Mutating a minibinder against a STAS/SEC14 domain-containing protein

The starting design is a 70-residue minibinder that rests its second and third helices, and the loop between them, against its target, a STAS/SEC14 domain-containing protein from Maricaulis sp. Every structure and every effect on binding here is computed, not measured.

The target sequence, possibly one domain of the protein: MPVKVELLEDGLFVSMICWGVLSRQETGWAHETVREHVVAANAIGILVDVRDTEITSTPAYSAEIVENFIFALERSLPIAFLPPLGWSEAHFERVWSLVPELDIWVEVFKAREAALDWLRIATEPSDRTPQSDRKKAAH

The starting binder: QEFLRGFSAAELEAMAQEVQRSYMERFGYAGGPPDEEEVDEETERLRAQYRKQLKALKRALREREALEAQ

Modelled complex:
């Protein structure tokens, strides 16, 4: 399986790292595994790192994968997303335009450390305010 | 929606989880054919219903949780 799901920050975050080409079934397994880790550890943030995956699908299919991930999660948590390095800006914008507005909190990053820094800030108890689960395209 | 105002945060969370579970049973990755081909109108309508339901439930849950935290 070209997937690694692990806990970070003593169980605060669930990290999903994917590489190469994933089948439809492998993608489903990865998403369900993330959900299971979130529940078991009572995690408060999610890191999705797919920078090393190969582009083998249409923007419509990529957007469906994102939608299915949102539906697979049982909790509304901040998600730090590292998109495939092989995506052009136009390809990313096309995919993102096709993801439905589901009150999700997703922020997009190019570097893993920036994504982790954001998760630490977004999940800080003293700065914690209810946030919309809306799709966001910002750092 | 206004009818959701009568439910607790726990009830709203359970309702949202049920919508998510039902969606994954119908449209998830298990055993289905590729869905990049012709898509019938009924399938698209049903997916839109799930999106609308989940969005409404998540919004109501967020509002209820904020209220109960006071």
């Amino acid at each position: 399986m070209p997937v690694k799901v692990e806990l970070l920050e003593d169980g605060l975050f669930v990290s999903m790292i994917c590489w190469g080409v994933l089948s439809r079934q492998e993608t489903g397994w990865a998403h369900e595994t993330v959900r299971e880790h979130v529940v078991a550890a009572n995690a408060i943030g999610i890191l999705v790192d797919v920078r090393d995956t190969e582009i083998t699908s249409t923007p419509a299919y990529s957007a469906e994968i994102v939608e299915n991930f949102i539906f697979a999660l049982e909790r509304s948590l901040p998600i730090a997303f590292l998109p495939p390095l092989g995506w052009s800006e136009a390809h990313f914008e096309r995919v993102w335009s096709l993801v439905p507005e589901l009150d999700i909190w997703v922020e997009v990053f190019k570097a893993r450390e920036a994504a982790l820094d954001w998760l630490r800030i977004a999940t800080e108890p003293s700065d914690r305010t209810p946030q919309s689960d809306r799709k966001k395209a910002a750092h | 929606q206004e009818f959701l105002r009568g439910f607790s945060a726990a009830e709203l969370e359970a309702m949202a989880q049920e919508v998510q579970r039902s969606y994954m049973e119908r449209f998830g990755y298990a055993g289905g054919p590729p869905d990049e081909e012709e898509v019938d109108e009924e399938t698209e309508r049903l997916r839109a219903q799930y999106r609308k339901q989940l969005k409404a439930l998540k919004r109501a849950l967020r509002e209820r949780e904020a209220l109960e935290a006071q």

Binder residues Q20, Y23 and M24 from helix 2, with Y50, R51 and L54 from helix 3, gather around F71 on a target helix. The binder's loop lays Y29 against target R24, T27, G28, H31 and N68. Binder R47 and R51 form salt bridges with target E67, and binder R62 pairs with target D103. All mutations are made in the binder, each trial building on the running best, which at first is this design.

Problem: For binding to the target, is the Y23I and L54H variant an upgrade or a downgrade?

Solution: A predicted downgrade. Binder Y23 and L54 both lie against target F71, and the tyrosine hydrogen bonds to target N68. The variant cannot be placed reliably, so its contacts are unknown. Isoleucine has no hydroxyl and histidine is more polar than leucine, so either could be responsible.

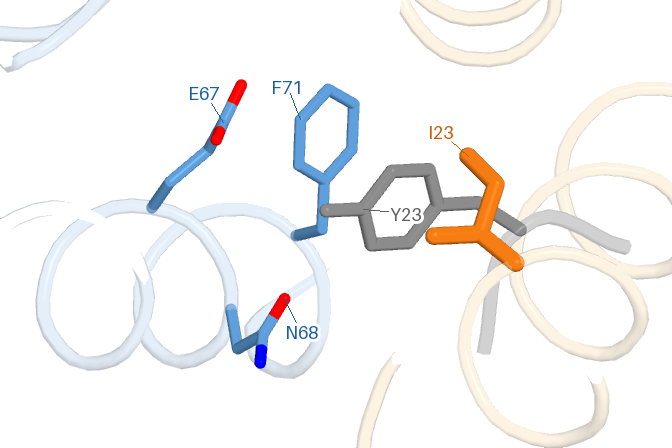
Y23I beside target E67, N68 and F71, with the old side chain in gray, the new one in orange and target residues in blue. The close-ups each come from a single predicted structure, whose polar contacts are dashed; the discussion ignores those that don't recur across predictions.

Problem: Is it true that Y29L with R62G would leave binding unaffected?

Solution: No, binding is predicted to drop. Leucine cannot reproduce binder Y29's hydrogen bond to target H31, and glycine cannot form a salt bridge with target D103. No dependable bound structure emerges, and the effects cannot be separated.

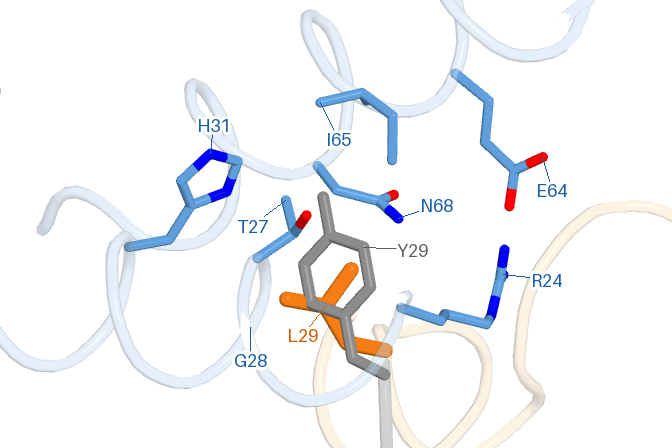
Y29L laid onto the earlier design's pose, near target R24, T27, H31 and N68.

Problem: Is Q20M with M24N harmful or helpful?

Solution: Very helpful, the prediction suggests, and this becomes the running best. Binder Q20 hydrogen bonds to the backbone of target I70, F71 and L73, whereas methionine lies along target F71, E74 and R75. At binder position 24, asparagine gives up target F71, keeps A72 and hydrogen bonds to E74.

The binder also shifts, and its Y23 and K58 gain hydrogen bonds to target E67 and S76, respectively. Exchanging the polar and greasy positions may suit the end of this target helix, though neither mutation can be credited alone.

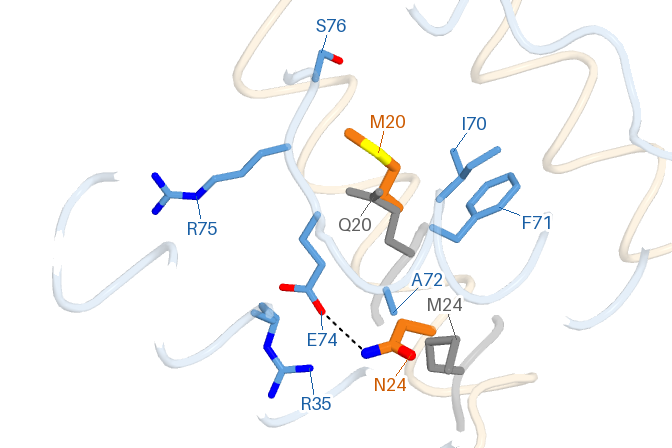
Q20M and M24N with target F71, A72, E74 and R75.

Problem: Does the Y29V variant hold on to the target more tightly?

Solution: Seemingly not; its predicted grip loosens sharply. In the running best, binder Y29 spans target R24, T27 and G28 and hydrogen bonds to E64 and N68. With valine, the binder's placement is uncertain. A short side chain with no hydroxyl probably cannot anchor the loop.

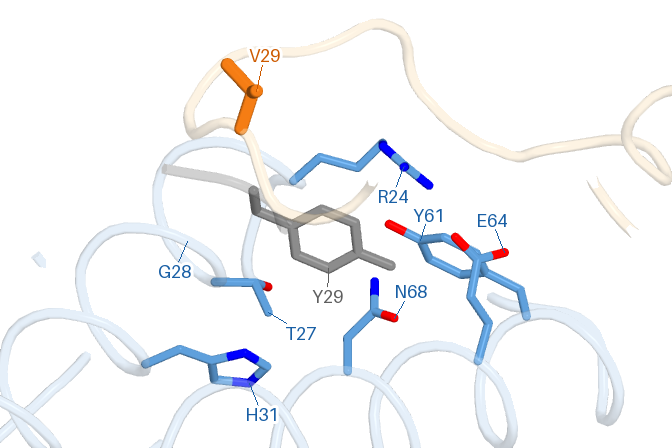
Y29V laid onto the earlier design's pose, near target T27, G28, E64 and N68.

Problem: Does the L54I variant bind the target less well than the running best?

Solution: Yes, far less well, as modelled. Leucine and isoleucine both touch target F71, so the contacts do not explain the loss. Isoleucine branches closer to the backbone, which may fit helix 3 poorly.

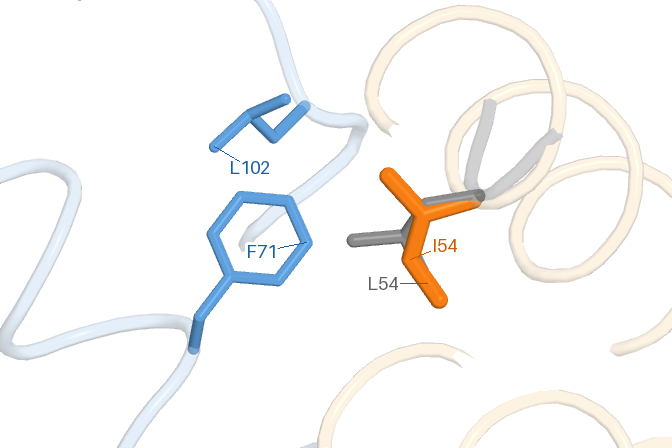
L54I with target F71 and L102.

Problem: Does the Y23H and P34E variant bind more tightly than the running best does?

Solution: No, it is predicted to bind far less tightly. Histidine stays against target F71 but loses the tyrosine's hydrogen bonds to target E67 and N68, perhaps for lack of reach. In the loop, binder P34 grazes target R24, while glutamate finds no lasting partner. Both mutations may contribute.

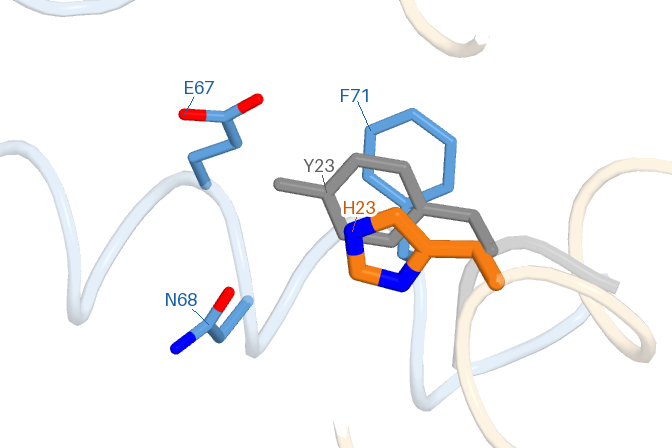
Y23H with target E67, N68 and F71.

Problem: Is the Q17E and E36D variant an upgrade or a downgrade?

Solution: A downgrade in computed binding. Binder residue 17, on helix 2, moves from target E74 to R75, while loop residue 36 has no stable contact in either form. The binder shifts, and its Y29 loses target R24, T27 and the hydrogen bond to N68. Repulsion between the new glutamate and target E74 is one possible cause.

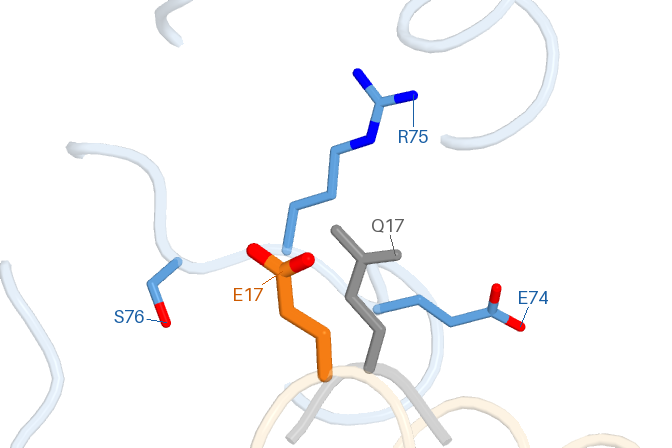
Q17E with target E74, R75 and S76.

Problem: Is it true that L54F would leave binding unaffected?

Solution: No, predicted binding rises greatly, and L54F joins Q20M and M24N in the running best. Leucine meets only target F71, but phenylalanine also reaches L102 and I104 in a target loop. The larger ring seems to fill out a hydrophobic patch that leucine only partly covers.

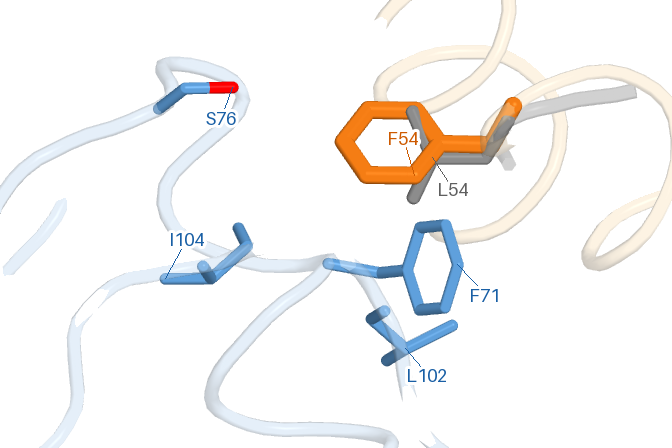
L54F with target F71, S76, L102 and I104.

Problem: Is F27Y harmful or helpful?

Solution: Very harmful, going by the prediction. The backbone of binder F27, on helix 2, hydrogen bonds to target N68, whereas tyrosine only brushes that residue. Binder R47 also loses its hydrogen bond to target N68. The added hydroxyl may unsettle this polar network, and a new salt bridge from binder D35 to target R24 does not compensate.

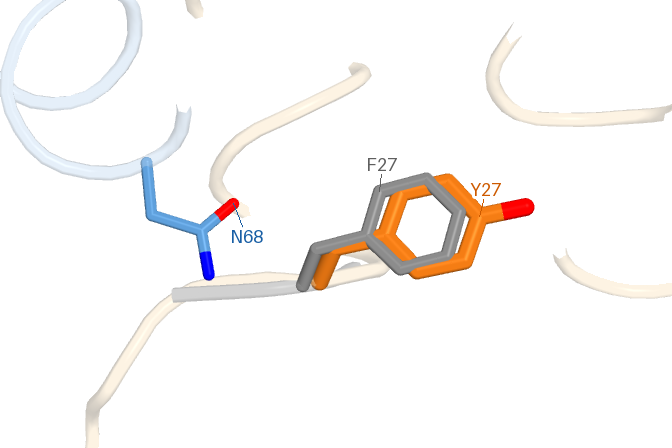
F27Y with target N68.

Problem: Does the P33S variant hold on to the target more tightly?

Solution: Seemingly not; its modelled grip stays similar, and the mutation is not kept. Serine loses the loop proline's contact with target R24, but binder Y29 picks that residue up, which may even things out.

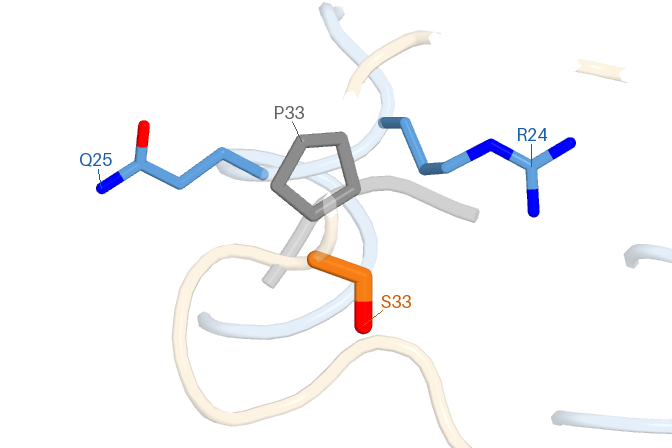
P33S with target R24 and Q25.

Problem: Does the Q17S variant bind less well than the running best?

Solution: No, it is expected to bind about as well. Binder Q17 leans on target R75, while serine hydrogen bonds to the backbone of target E74. It looks like an even trade, and the running best stands.

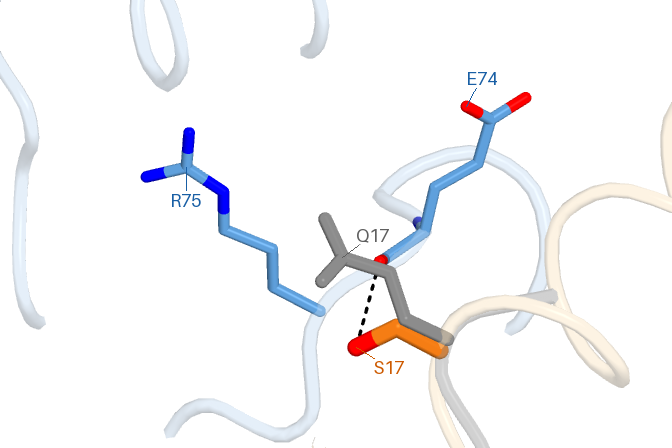
Q17S with target E74 and R75.

Problem: Does the M20I variant bind more tightly than the running best does?

Solution: No, far less tightly in the prediction. Binder M20 stretches across target F71, E74 and R75, and with isoleucine no convincing bound arrangement appears. Both are hydrophobic, so methionine's length and flexibility probably matter.

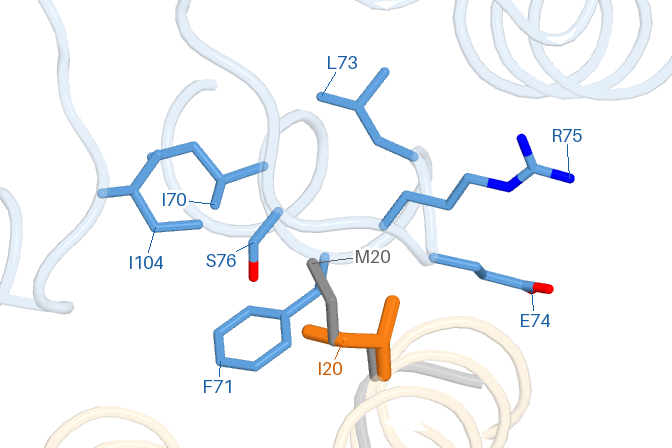
M20I laid onto the earlier design's pose, near target F71, E74 and R75.

Problem: Is the Y23F and D35E variant an upgrade or a downgrade?

Solution: A large predicted downgrade, with no reliable placement on the target. Phenylalanine keeps the ring of binder Y23 but lacks the hydroxyl for hydrogen bonding to target E67 and N68. Binder D35, in the loop, only skims target R24, so the hydroxyl is the likelier cause, though this trial does not isolate it.

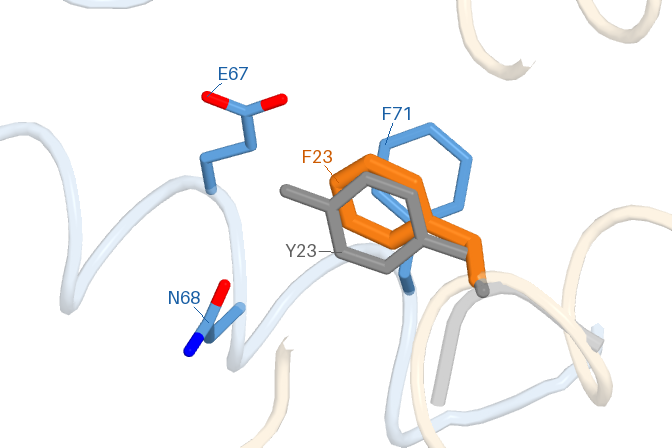
Y23F laid onto the earlier design's pose, near target E67, N68 and F71.

Problem: Is it true that Y23G would leave binding unaffected?

Solution: No, computed binding drops steeply, and where the binder sits becomes unclear. Glycine has neither a ring to set against target F71 nor a hydroxyl for target E67 and N68. Its flexibility may also weaken helix 2.

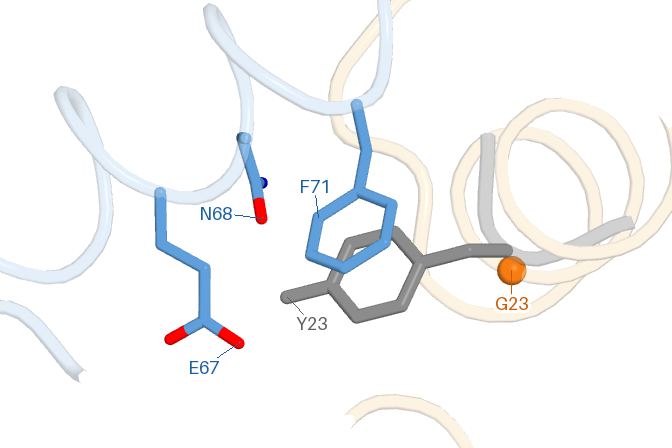
Y23G laid onto the earlier design's pose, near target E67, N68 and F71.

Problem: Is Y23H with N24Y harmful or helpful?

Solution: Harmful, according to the prediction. Binder H23 touches target N68 and F71 but makes none of the tyrosine's hydrogen bonds. Binder Y24 keeps target A72 and reaches E32, yet loses the asparagine's hydrogen bond to target E74. Packing seems a poor substitute for these polar links, though each mutation's share is unknown.

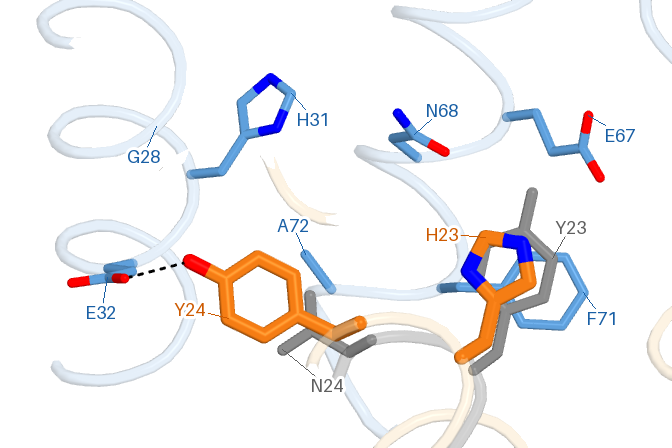
Y23H and N24Y with target E32, E67, N68, F71 and A72.

Problem: Does the P33S and K58V variant hold on more tightly?

Solution: Seemingly not; its predicted grip loosens. Binder K58, on helix 3, hydrogen bonds to target S76 and the backbone of target D103. Valine merely touches D103, and binder R62 loses its salt bridge there. Binder S33 meets target R24 through a backbone hydrogen bond in place of proline's packing. Since P33S alone changes little, K58V is the likely cause.

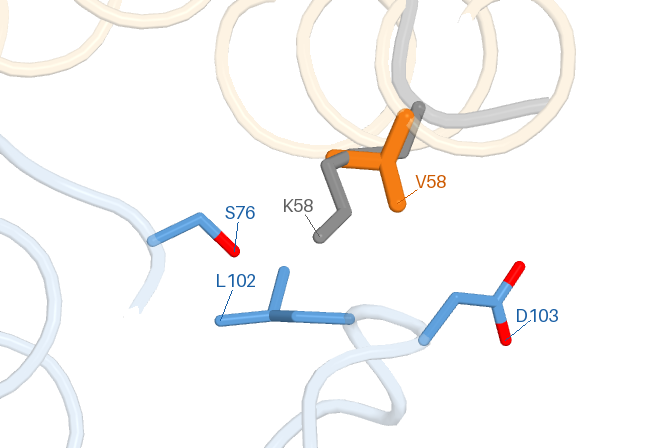
K58V with target S76, L102 and D103.

Problem: Does the D35E and V39P variant bind less well than the running best?

Solution: No, about as well, as modelled, and it is not carried forward. Glutamate rests more fully on target R24 than aspartate does, and binder E36 gains a hydrogen bond to target T58. Binder position 39 has no lasting contact either way. The added loop contacts bring no evident net gain.

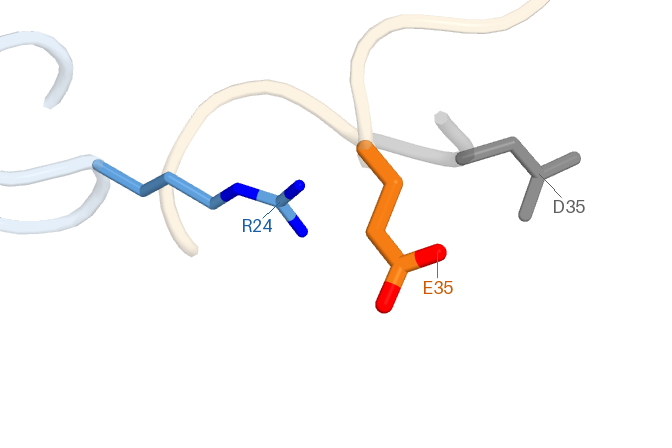
D35E with target R24.

Problem: Does the M20V variant bind more tightly than the running best does?

Solution: No, it is computed to bind far less tightly. Valine keeps target F71 and E74 but misses R75, and nearby binder R21 and N24 lose their packing against target E74 and A72, respectively. As with isoleucine, a shorter, branched side chain seems unable to replace methionine.

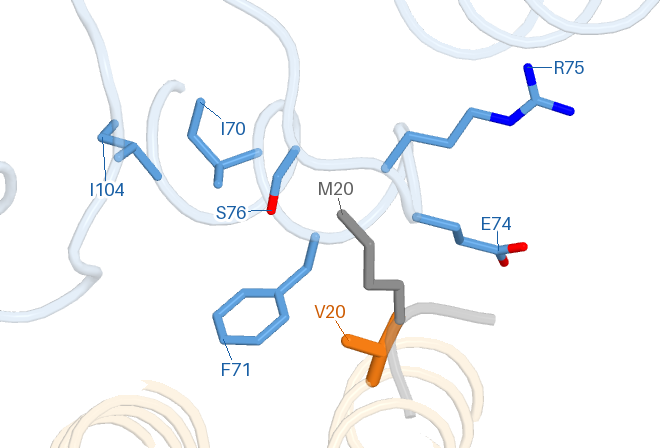
M20V with target F71, E74 and R75.

Problem: Is the P33S and E37G variant an upgrade or a downgrade?

Solution: Neither; the prediction is a sideways move, and the running best stays. Serine only grazes target R24, where proline sits against it, and binder position 37 has no stable partner before or after. These loop positions appear tolerant.

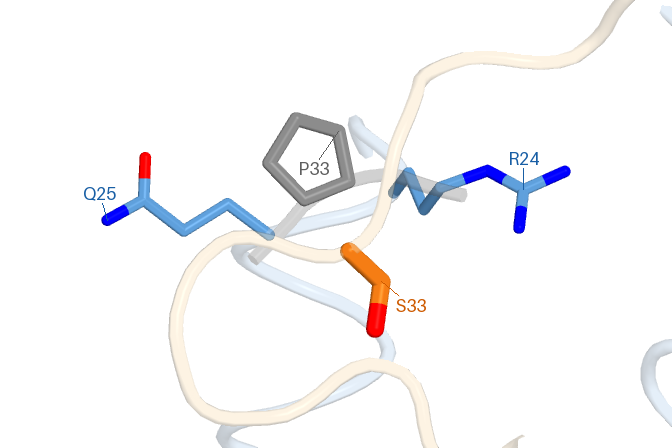
P33S with target R24 and Q25.

The best design overall carries Q20M, M24N and L54F. It has a confidently modelled interface and is predicted to bind far better than the start.

Its sequence: QEFLRGFSAAELEAMAQEVMRSYNERFGYAGGPPDEEEVDEETERLRAQYRKQFKALKRALREREALEAQ

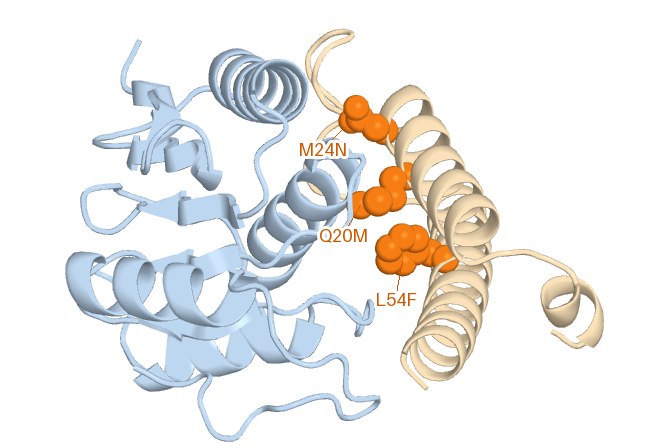
The whole final complex, with the target in pale blue, the binder in pale orange and the Q20M, M24N and L54F side chains as orange spheres.

The predictions favor a binder that surrounds target F71 with well-fitted hydrophobic side chains. That means a long, flexible methionine at binder position 20 and a phenylalanine at 54 that extends to target L102 and I104. Around this core they favor polar links: binder Y23 to target E67 and N68, binder Y29 to target E64 and N68, and binder K58 and R62 to target D103. Binder N24, bonded to target E74, fits the pattern, although its benefit is seen only together with M20.

They disfavor side chains that branch near the backbone at binder positions 20 and 54, and tyrosine at 27. Every variant that replaces binder Y23 or Y29 also fares worse, as do the paired mutations that shorten K58 or put an acid at 17. Serine at binder position 17 or 33 is tolerated, and the loop at 35, 37 and 39 appears to offer some freedom, but no predicted gain.